Biochemist: What is the target, and what are we starting from?

Structural biologist: It is a lytic transglycosylase domain-containing protein from Yersinia, perhaps one domain of it; enzymes of this family cut the peptidoglycan of the bacterial cell wall. The binder is a minibinder of 79 residues. Every structure and outcome we discuss is a computer prediction, and nothing here has been measured.

Target sequence: MPEIILEAIIINESGGKPDARNINKNGSHDYGLMQINTINIDPLKSQGIIKNKQALMQPCTNIEAGAYLLSQKFKKHGYSWRAVGAYHSETAHYRDKYASKIMKIVNSGPDFAQRNASLLRSTPTY
Starting binder sequence: MTVEEYIEKLERKKKESGGDPSKFLAAVVEMGVDLLRKLAKKMTPSEKERLISLLESAAASADPDDRESFEYYIKIIRQ

In silico complex, binder last:
């Protein structure tokens, strides 16, 4: 899992705040660094990634959970910006908009040139 | 989907949740809040009480976040 993609998602979702917590208009909650949604709690427990919801407030556990969810999107969509967008939504409009946001963060990082020189082969393709 | 079908589906999902409020809440979220709003306008007082009782039972054993979510849905039904 490329760290630069995970870091960009973390910045976009929580601004790097491990205790971030939000309630959505549909009544669900998003938790922690990668803003993991209520609907993912049971699947994550079934995979043994978390014991309970409170584990999502732990930074390393939250990232592991988010990376797992993103990896499932890579399995489904291939290693692509489509998969990155699918982390947020499978609906094409919202998916593609999200992918664009993450791509902008990746391209505008303070050490973008240095990171991209070392990660060019690992960034997703369209 | 009819009001009765909606309530019966959630009753089934709560039974399947095995007393886990988080698992039941995920099912309520997946049904969609817009559908709930639409159907709540058509519910009789008896149907509202049946659904509210189901949600309150889950809320009673839920952590604070899940209880907030259940109370949000109960408020929608009572409107």
């Amino acid at each position: 899992m490329p760290e630069i993609i995970l870091e960009a998602i973390i910045i976009n979702e929580s601004g790097g705040k491990p205790d971030a917590r939000n309630i959505n208009k549909n009544g669900s909650h998003d938790y922690g660094l990668m803003q993991i949604n209520t609907i993912n709690i049971d699947p994550l427990k079934s995979q043994g990634i978390i014991k309970n919801k409170q584990a999502l407030m732990q930074p390393c556990t939250n990232i592991e959970a988010g990376a797992y969810l993103l990896s499932q999107k890579f399995k489904k969509h291939g290693y692509s910006w489509r998969a990155v967008g699918a982390y947020h939504s499978e609906t094409a409009h919202y998916r593609d908009k999200y992918a664009s946001k993450i791509m902008k963060i990746v391209n505008s990082g303070p050490d973008f040139a240095q990171r991209n020189a070392s990660l060019l082969r690992s960034t997703p393709t369209y | 989907m009819t009001v009765e079908e909606y309530i019966e589906k959630l009753e089934r999902k709560k039974k399947e949740s095995g007393g886990d409020p988080s698992k039941f809440l995920a099912a309520v979220v997946e049904m969609g809040v817009d559908l709930l709003r639409k159907l709540a306008k058509k519910m009789t007082p008896s149907e509202k009480e049946r659904l509210i009782s189901l949600l309150e039972s889950a809320a009673a054993s839920a952590d604070p976040d899940d209880r907030e979510s259940f109370e949000y849905y109960i408020k929608i039904i009572r409107q």

Biochemist: What does the binding site look like?

Structural biologist: It is mixed. The target's strands offer R21, G27, S28, H29 and Y31, its helices T38, I39, I41, D42, K45, K53 and Q54, and its loops K25, N26 and N52. So there is a good deal of positive charge, one acid (D42), a few nonpolar side chains and some exposed backbone. In the starting model, binder helices 2 and 5 make most of the contacts.

Biochemist: The starting design is our current lead, then. Step one combines V29→Q on helix 2 with E68→Q and Y73→F on helix 5. Is binding to the target worse or better with these mutations?

Structural biologist: Far worse, by prediction, so the current lead stays. In the lead, V29 packs against the target's S28 and I39, E68 hydrogen-bonds to H29, and Y73 bonds to the backbone of N26. The triple variant has no reliable modelled pose, so its new contacts can't be read. One likely factor is polarity: Q29 puts an amide where a nonpolar side chain was packing.

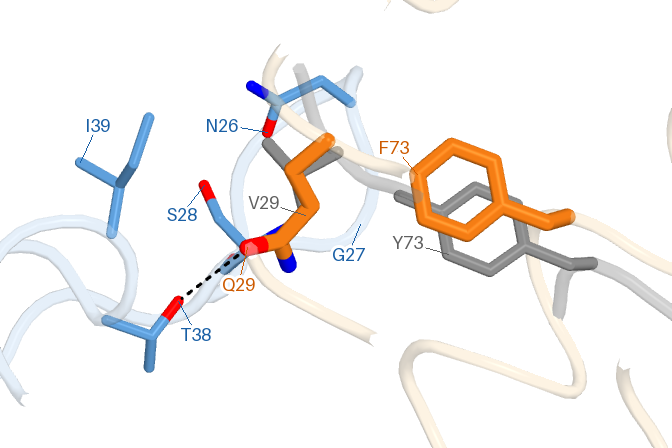
Binder V29→Q and Y73→F near the target's N26, S28 and I39, with the old side chains gray, the new ones orange and the target's residues blue. Here and below, any dashes link polar atoms that lie close in one sampled model; the text follows the consensus of the predictions, so the two can differ.

Biochemist: Next come A26→R on helix 2, R37→K on helix 3 and S69→M on helix 5. Is binding to the target enhanced by this variant?

Structural biologist: No, it is predicted to be diminished, and the lead is kept. A26 and R37 only graze the target, at I39 and K25. S69 does more, bonding to H29 and to the backbone of G27. The new pose is too uncertain to interpret, but methionine's side chain can't make serine's hydroxyl hydrogen bonds, which may contribute.

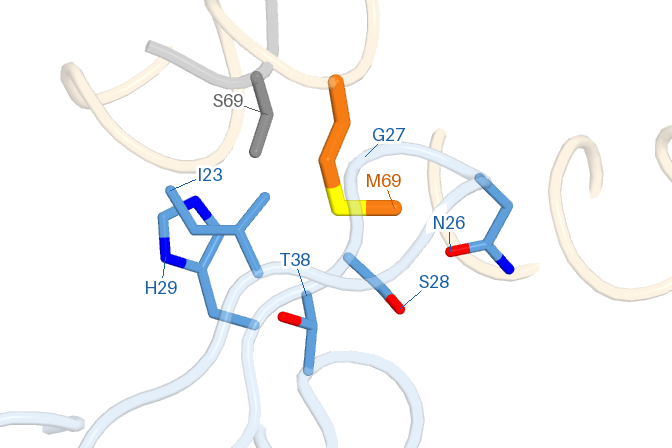
Binder S69→M beside the target's G27 and H29.

Biochemist: Now K23→I on helix 2, again with E68→Q on helix 5. Is this variant likely to gain or lose affinity for the target?

Structural biologist: Likely to lose affinity, and heavily, according to the model. The lead doesn't change. K23 packs on the target's D42, an opposite charge, while E68 touches I23 and H29. Both mutations remove a charge, but without a dependable pose we can't say which one hurts.

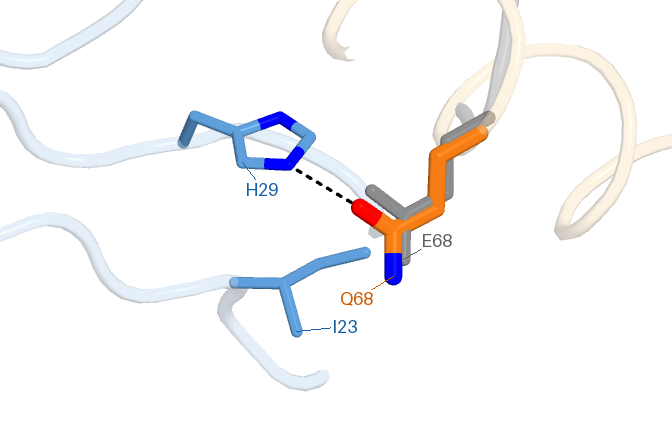
Binder E68→Q near the target's I23 and H29.

Biochemist: Step four has D20→Y in a loop, E30→F on helix 2 and Y73→W on helix 5. Is it an upgrade over the current lead for binding?

Structural biologist: No, it's a steep predicted downgrade, and none of it is carried forward. D20 sits close to the target's D42, which is unfavorable, but also forms a salt bridge with K45. Tyrosine can't replace that bridge, a plausible part of the loss. E30 has only slight contact with I39, and Y73 is the residue bonded to the backbone of N26. The variant's own contacts are unresolved.

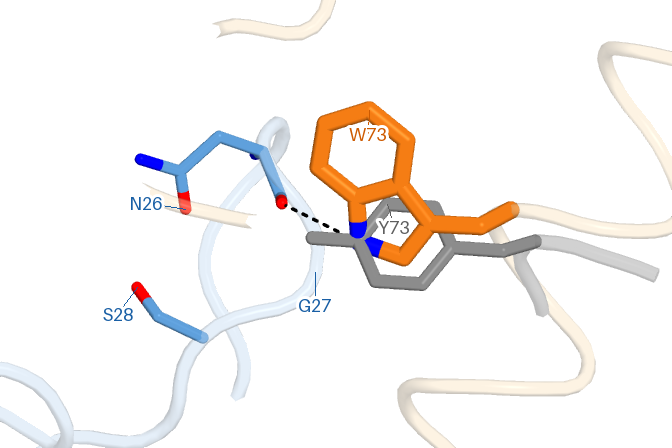
Binder Y73→W near the target's N26, G27 and S28.

Biochemist: Two helix 5 mutations now, D66→S and Y73→N. Is binding to the target worse or better with them?

Structural biologist: Much worse, as predicted, and the lead holds. D66 forms a salt bridge with the target's K53, which an uncharged serine can't do. Y73→N also removes an aromatic ring that packs on N26. Either loss could matter, and the model gives no firm pose to separate them.

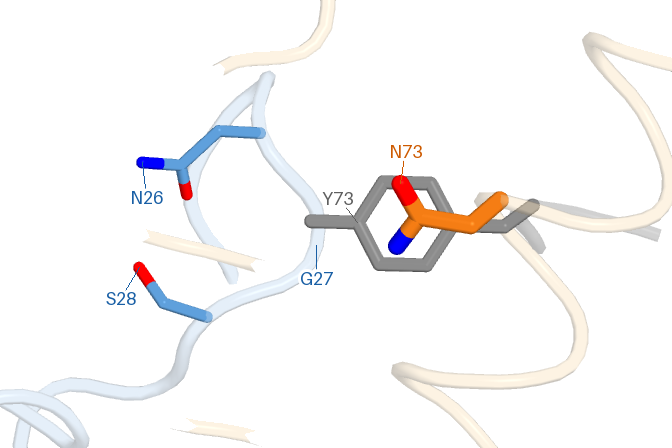
Binder Y73→N near the target's N26, G27 and S28.

Biochemist: Then S22→E on helix 2 and S46→E on helix 4. Is binding to the target enhanced by this variant?

Structural biologist: Yes, it is predicted to be enhanced, so both mutations join the current lead. S22 hardly meets the target's I41, whereas E22 packs on it and forms a salt bridge with K45. Adding a negative charge beside a lysine is the probable benefit. Residue 46 has no lasting contact before or after, so its share is unknown. D65 gives up its packing on R21.

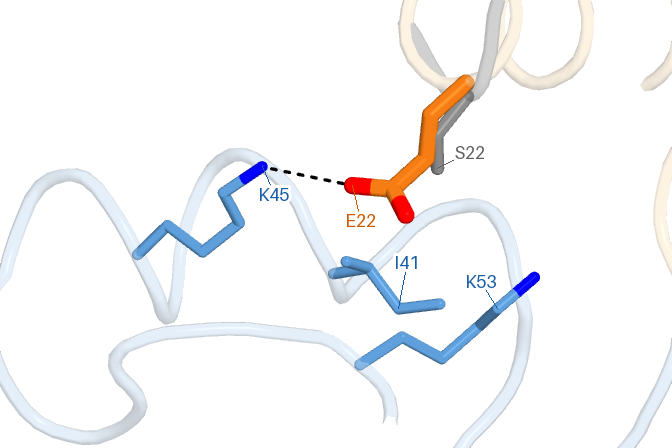
Binder S22→E near the target's I41, K45 and K53.

Biochemist: On that new lead, we combine K23→I and A26→G on helix 2 with V33→P on helix 3. Is this variant likely to gain or lose affinity for the target?

Structural biologist: Likely to gain affinity, the model says, and all three are carried forward. I23 packs on the target's K45 as well as D42. G26 still lies lightly against T38 and I39, and P33 keeps V33's packing on N26. Elsewhere, D20 regains a salt bridge with K45, and E22 trades I41 for K53. Removing K23's positive charge from beside K45 may help, though K23→I did sit in a losing pair earlier. The contacts don't show what G26 or P33 adds.

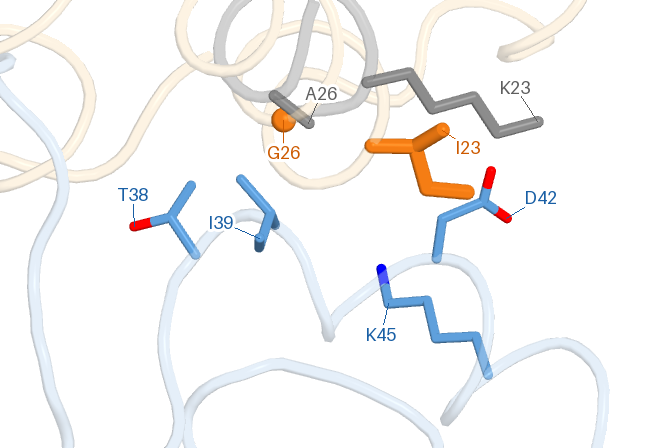
Binder K23→I and A26→G near the target's T38, I39, D42 and K45.

Biochemist: Step eight brings D20→Q in the loop, L25→Y on helix 2 and Y72→F on helix 5. Is it an upgrade over the current lead for binding?

Structural biologist: No, it's a large predicted downgrade, and the lead stays. Q20 keeps a hydrogen bond to the target's K45 but loses the salt bridge, and that missing charge is a reasonable suspect. Y25 still packs on T38 and adds contacts with G27. F72 keeps its packing on N26 and G27 but loses the bond to K25's backbone. So several contacts survive, and they don't fully explain so large a drop.

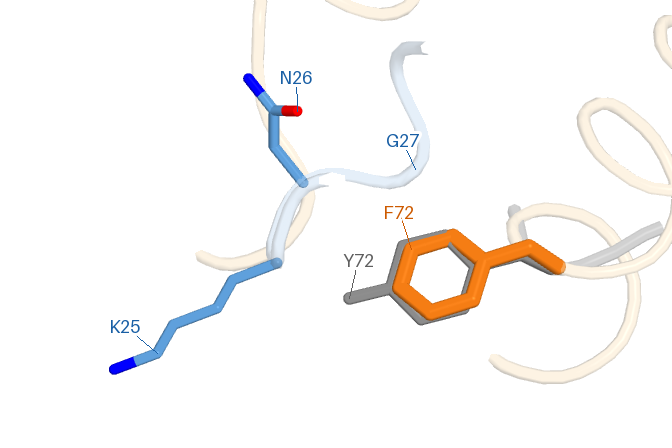
Binder Y72→F near the target's K25, N26 and G27.

Biochemist: Now G26→A, which restores the earlier alanine, with V29→I, both on helix 2. Is binding to the target worse or better?

Structural biologist: Far worse in the prediction, so G26 and V29 remain. A26 packs on the target's I39, and I29 swaps I39 for T38 while keeping S28. Meanwhile D20 loses its salt bridge with K45, and E22 loses its contacts with K53. Perhaps the added bulk on helix 2 disturbs those polar contacts, but the two mutations can't be separated.

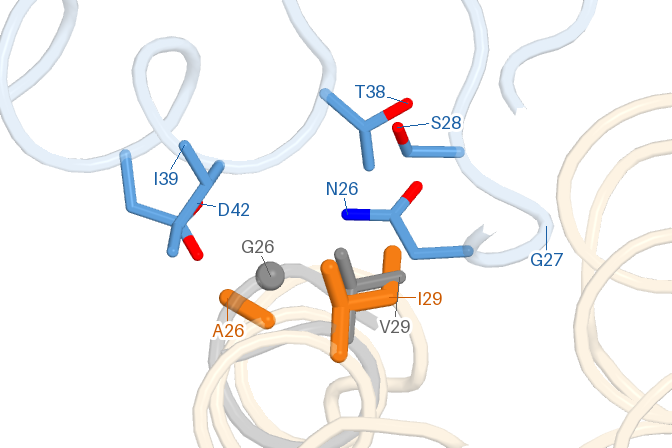
Binder V29→I and G26→A near the target's S28, T38 and I39.

Biochemist: Staying on helix 2, we have E22→K and V29→Y. Is binding to the target enhanced by this variant?

Structural biologist: No, it is strongly diminished by prediction, and the lead is unchanged. E22 bridges to the target's K45 and also bonds to the backbone of K53. A lysine there would put positive charge against positive charge, a likely source of trouble. V29→Y also replaces a compact side chain with a large one. No trustworthy pose emerges.

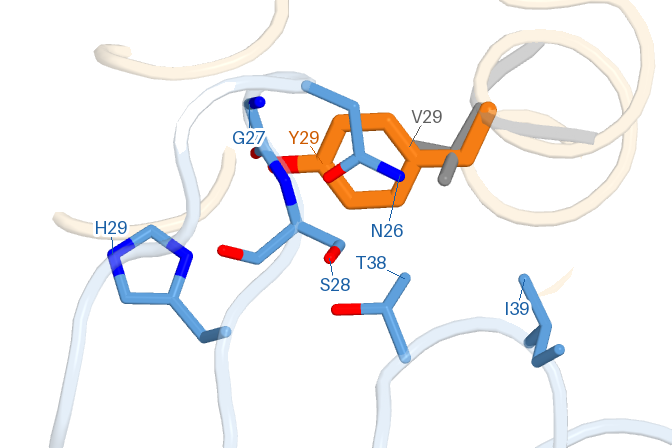
Binder V29→Y laid onto the earlier design's pose, near the target's S28, T38 and I39.

Biochemist: Back to helix 5, with E68→D and S69→G. Is this variant likely to gain or lose affinity for the target?

Structural biologist: Likely to lose affinity, and by a wide predicted margin; we keep the lead. S69 bonds to the target's H29 and to the backbone of G27. Glycine has no side chain to make either bond, and only light contact with G27 remains. That is the clearest loss. E68 has slight contact with I23 and H29 in this lead, and the shorter D68 has none.

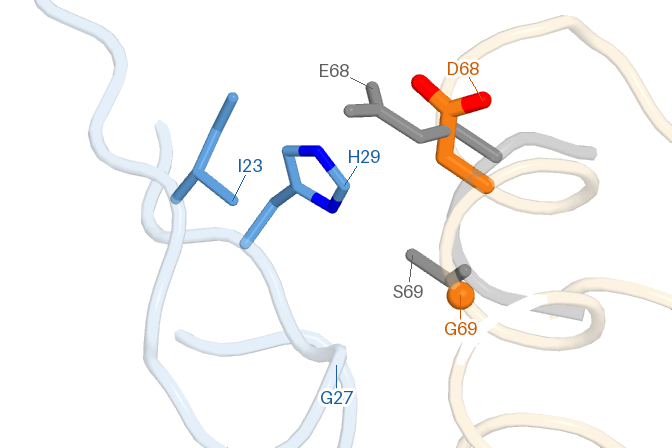
Binder S69→G and E68→D near the target's I23, G27 and H29.

Biochemist: Another helix 5 pair is D65→E and S69→Q. Is it an upgrade over the current lead for binding?

Structural biologist: No, it's a severe downgrade as modelled, and neither is kept. D65 has a salt bridge with the target's R21 and a hydrogen bond to Y31, while S69 holds H29 and G27. Glutamate keeps the charge and glutamine keeps polarity, but both are longer, so size may be the problem. The pose is too unsure to confirm it.

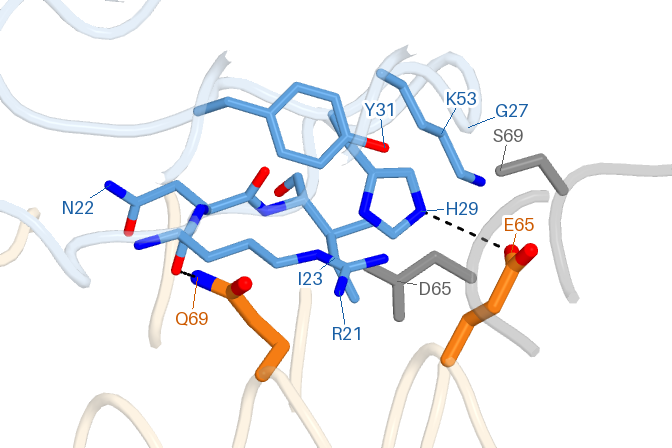
Binder D65→E and S69→Q near the target's R21, G27, H29 and Y31.

Biochemist: Step thirteen joins E30→R on helix 2 to Y72→L on helix 5. Is binding to the target worse or better with these?

Structural biologist: Better, by prediction, and both enter the current lead. E30 only brushes the target's I39, while R30 packs on it, perhaps thanks to its longer side chain. L72 loses the bond to K25's backbone and keeps only light contact with K25, N26 and G27. V29 shifts from I39 toward N26 and G27, and S69 now packs on G27. D65 loses its bond to Y31. Which mutation drives the gain is unclear.

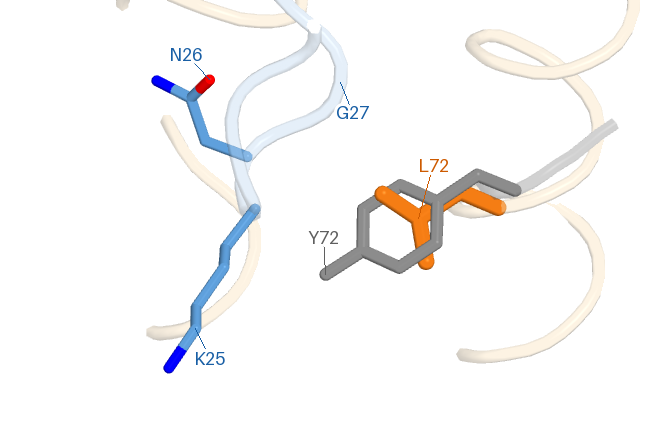
Binder Y72→L near the target's K25, N26 and G27.

Biochemist: On this lead, we try E22→K with D65→N and S69→D on helix 5. Is binding to the target enhanced by this variant?

Structural biologist: No, the model has it greatly diminished, so the lead stands. K22 would face the target's K45 and K53 with like charge, and N65 can't form D65's salt bridge with R21. Charge is thus the likeliest theme. S69→D disturbs a third contact point, and no secure pose shows how the three combine.

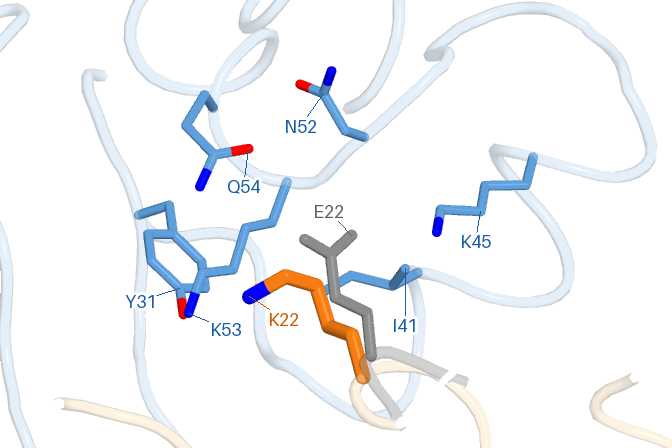
Binder E22→K laid onto the earlier design's pose, near the target's K45, N52 and K53.

Biochemist: Next are L25→H on helix 2 and D66→N on helix 5. Is this variant likely to gain or lose affinity for the target?

Structural biologist: Likely to lose affinity, with a large predicted drop, and nothing is carried forward. H25 still packs on the target's T38. N66 keeps a hydrogen bond to K53 but, being neutral, loses the salt bridge, which may well cost binding. I23 also loses K45, and V29 loses N26. E22 regaining I41 and D65 regaining Y31 don't make up for it.

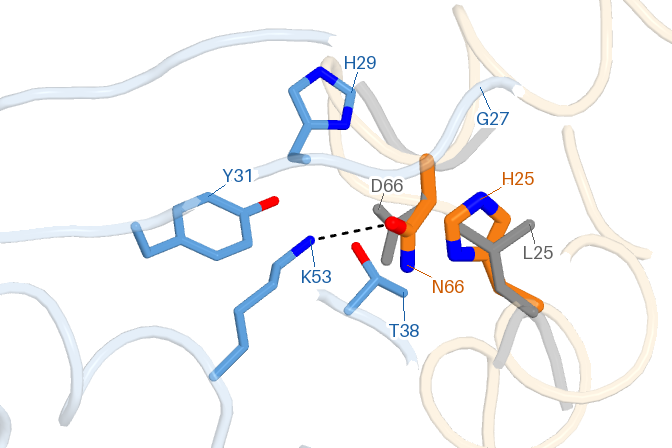
Binder D66→N and L25→H near the target's T38 and K53.

Biochemist: Two more on helix 2 are L25→F and V29→S. Is it an upgrade over the current lead for binding?

Structural biologist: No, it's a predicted downgrade, though a less drastic one, and the lead stays. F25 leaves the target's T38 and packs on G27. S29 loses V29's packing on N26, G27 and S28, leaving a hydrogen bond from its own backbone to N26. A smaller, polar side chain probably packs less well there. S69 also loses its bond to H29.

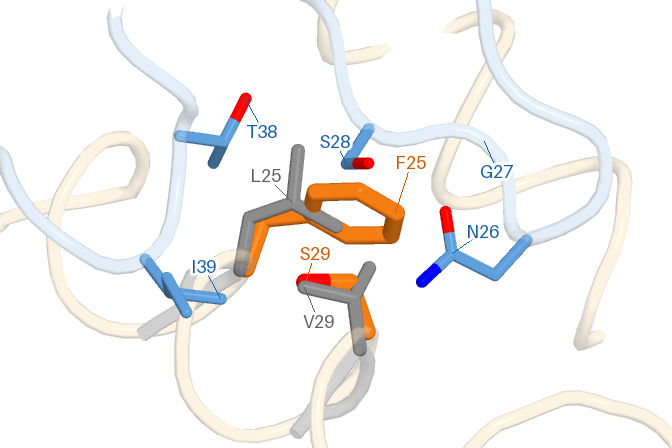
Binder V29→S and L25→F near the target's N26, G27, S28 and T38.

Biochemist: And V29→A on helix 2 with S69→N on helix 5: is binding to the target worse or better?

Structural biologist: Far worse, the model predicts, and the lead is retained. Alanine stays nonpolar but is smaller than valine, so it probably fills less of the space by the target's N26, G27 and S28. S69→N alters the residue bonded to G27 and H29. With no settled pose, their effects can't be divided.

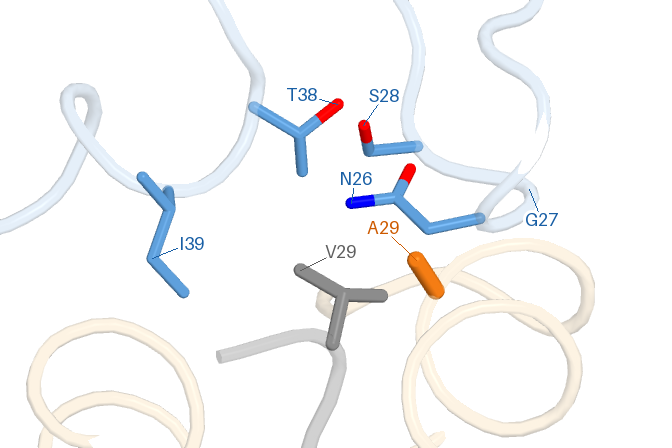
Binder V29→A near the target's N26, G27 and S28.

Biochemist: Where does that leave us?

Structural biologist: The lead from step thirteen is the overall best, predicted to bind far better than the start. It carries S22→E, K23→I, A26→G, E30→R, V33→P, S46→E and Y72→L.

Final binder sequence: MTVEEYIEKLERKKKESGGDPEIFLGAVVRMGPDLLRKLAKKMTPEEKERLISLLESAAASADPDDRESFELYIKIIRQ

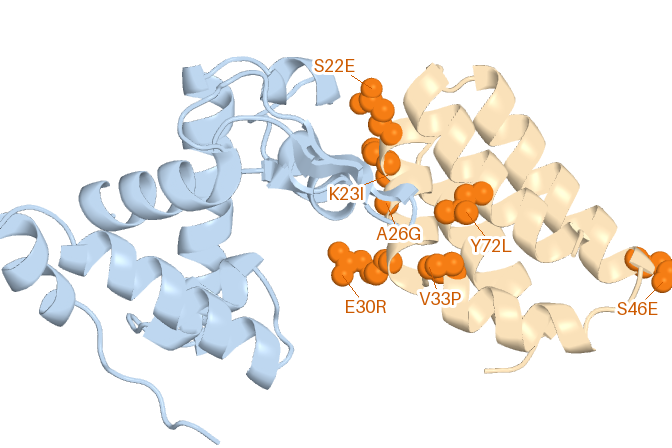
The whole final complex, with the target pale blue, the binder pale orange and the side chains that differ from the start as orange spheres.

Biochemist: So what does this target want from a binder?

Structural biologist: Above all, the predictions favor acids facing its positive charges. In the final model, D20 and E22 pair with the target's K45, D63 and D66 with K53, and D65 with R21. Every change tried at 20, 65 or 66 falls in a losing set, as does E22→K. Avoid a lysine at 22. At 65, even glutamate does poorly, so length may matter as well as charge.

Biochemist: And the uncharged positions?

Structural biologist: Keep serine at 69, where it bonds to H29 and G27's backbone; methionine, glycine, glutamine, aspartate and asparagine all appear in losing sets. Keep tyrosine at 73 for N26, since phenylalanine, tryptophan and asparagine fare no better. Position 29 favors valine over larger, smaller or polar replacements, and 25 favors leucine, which packs on T38, over tyrosine, histidine or phenylalanine. Glutamate at 68 also looks worth keeping, though its contacts are too slight to say why.

Biochemist: How firm is all that?

Structural biologist: It's guidance, not proof, because no mutation is ever tested alone. Isoleucine at 23 loses in one set and wins in another, so its value may depend on its partners. Arginine at 30 and leucine at 72 arrive together, as do glycine at 26 and proline at 33, so their separate worth is open. E46 touches nothing on the target. The safest reading is to keep the acids, S69 and Y73 in place, keep helix 2's packing residues nonpolar and well sized, and test the rest one at a time.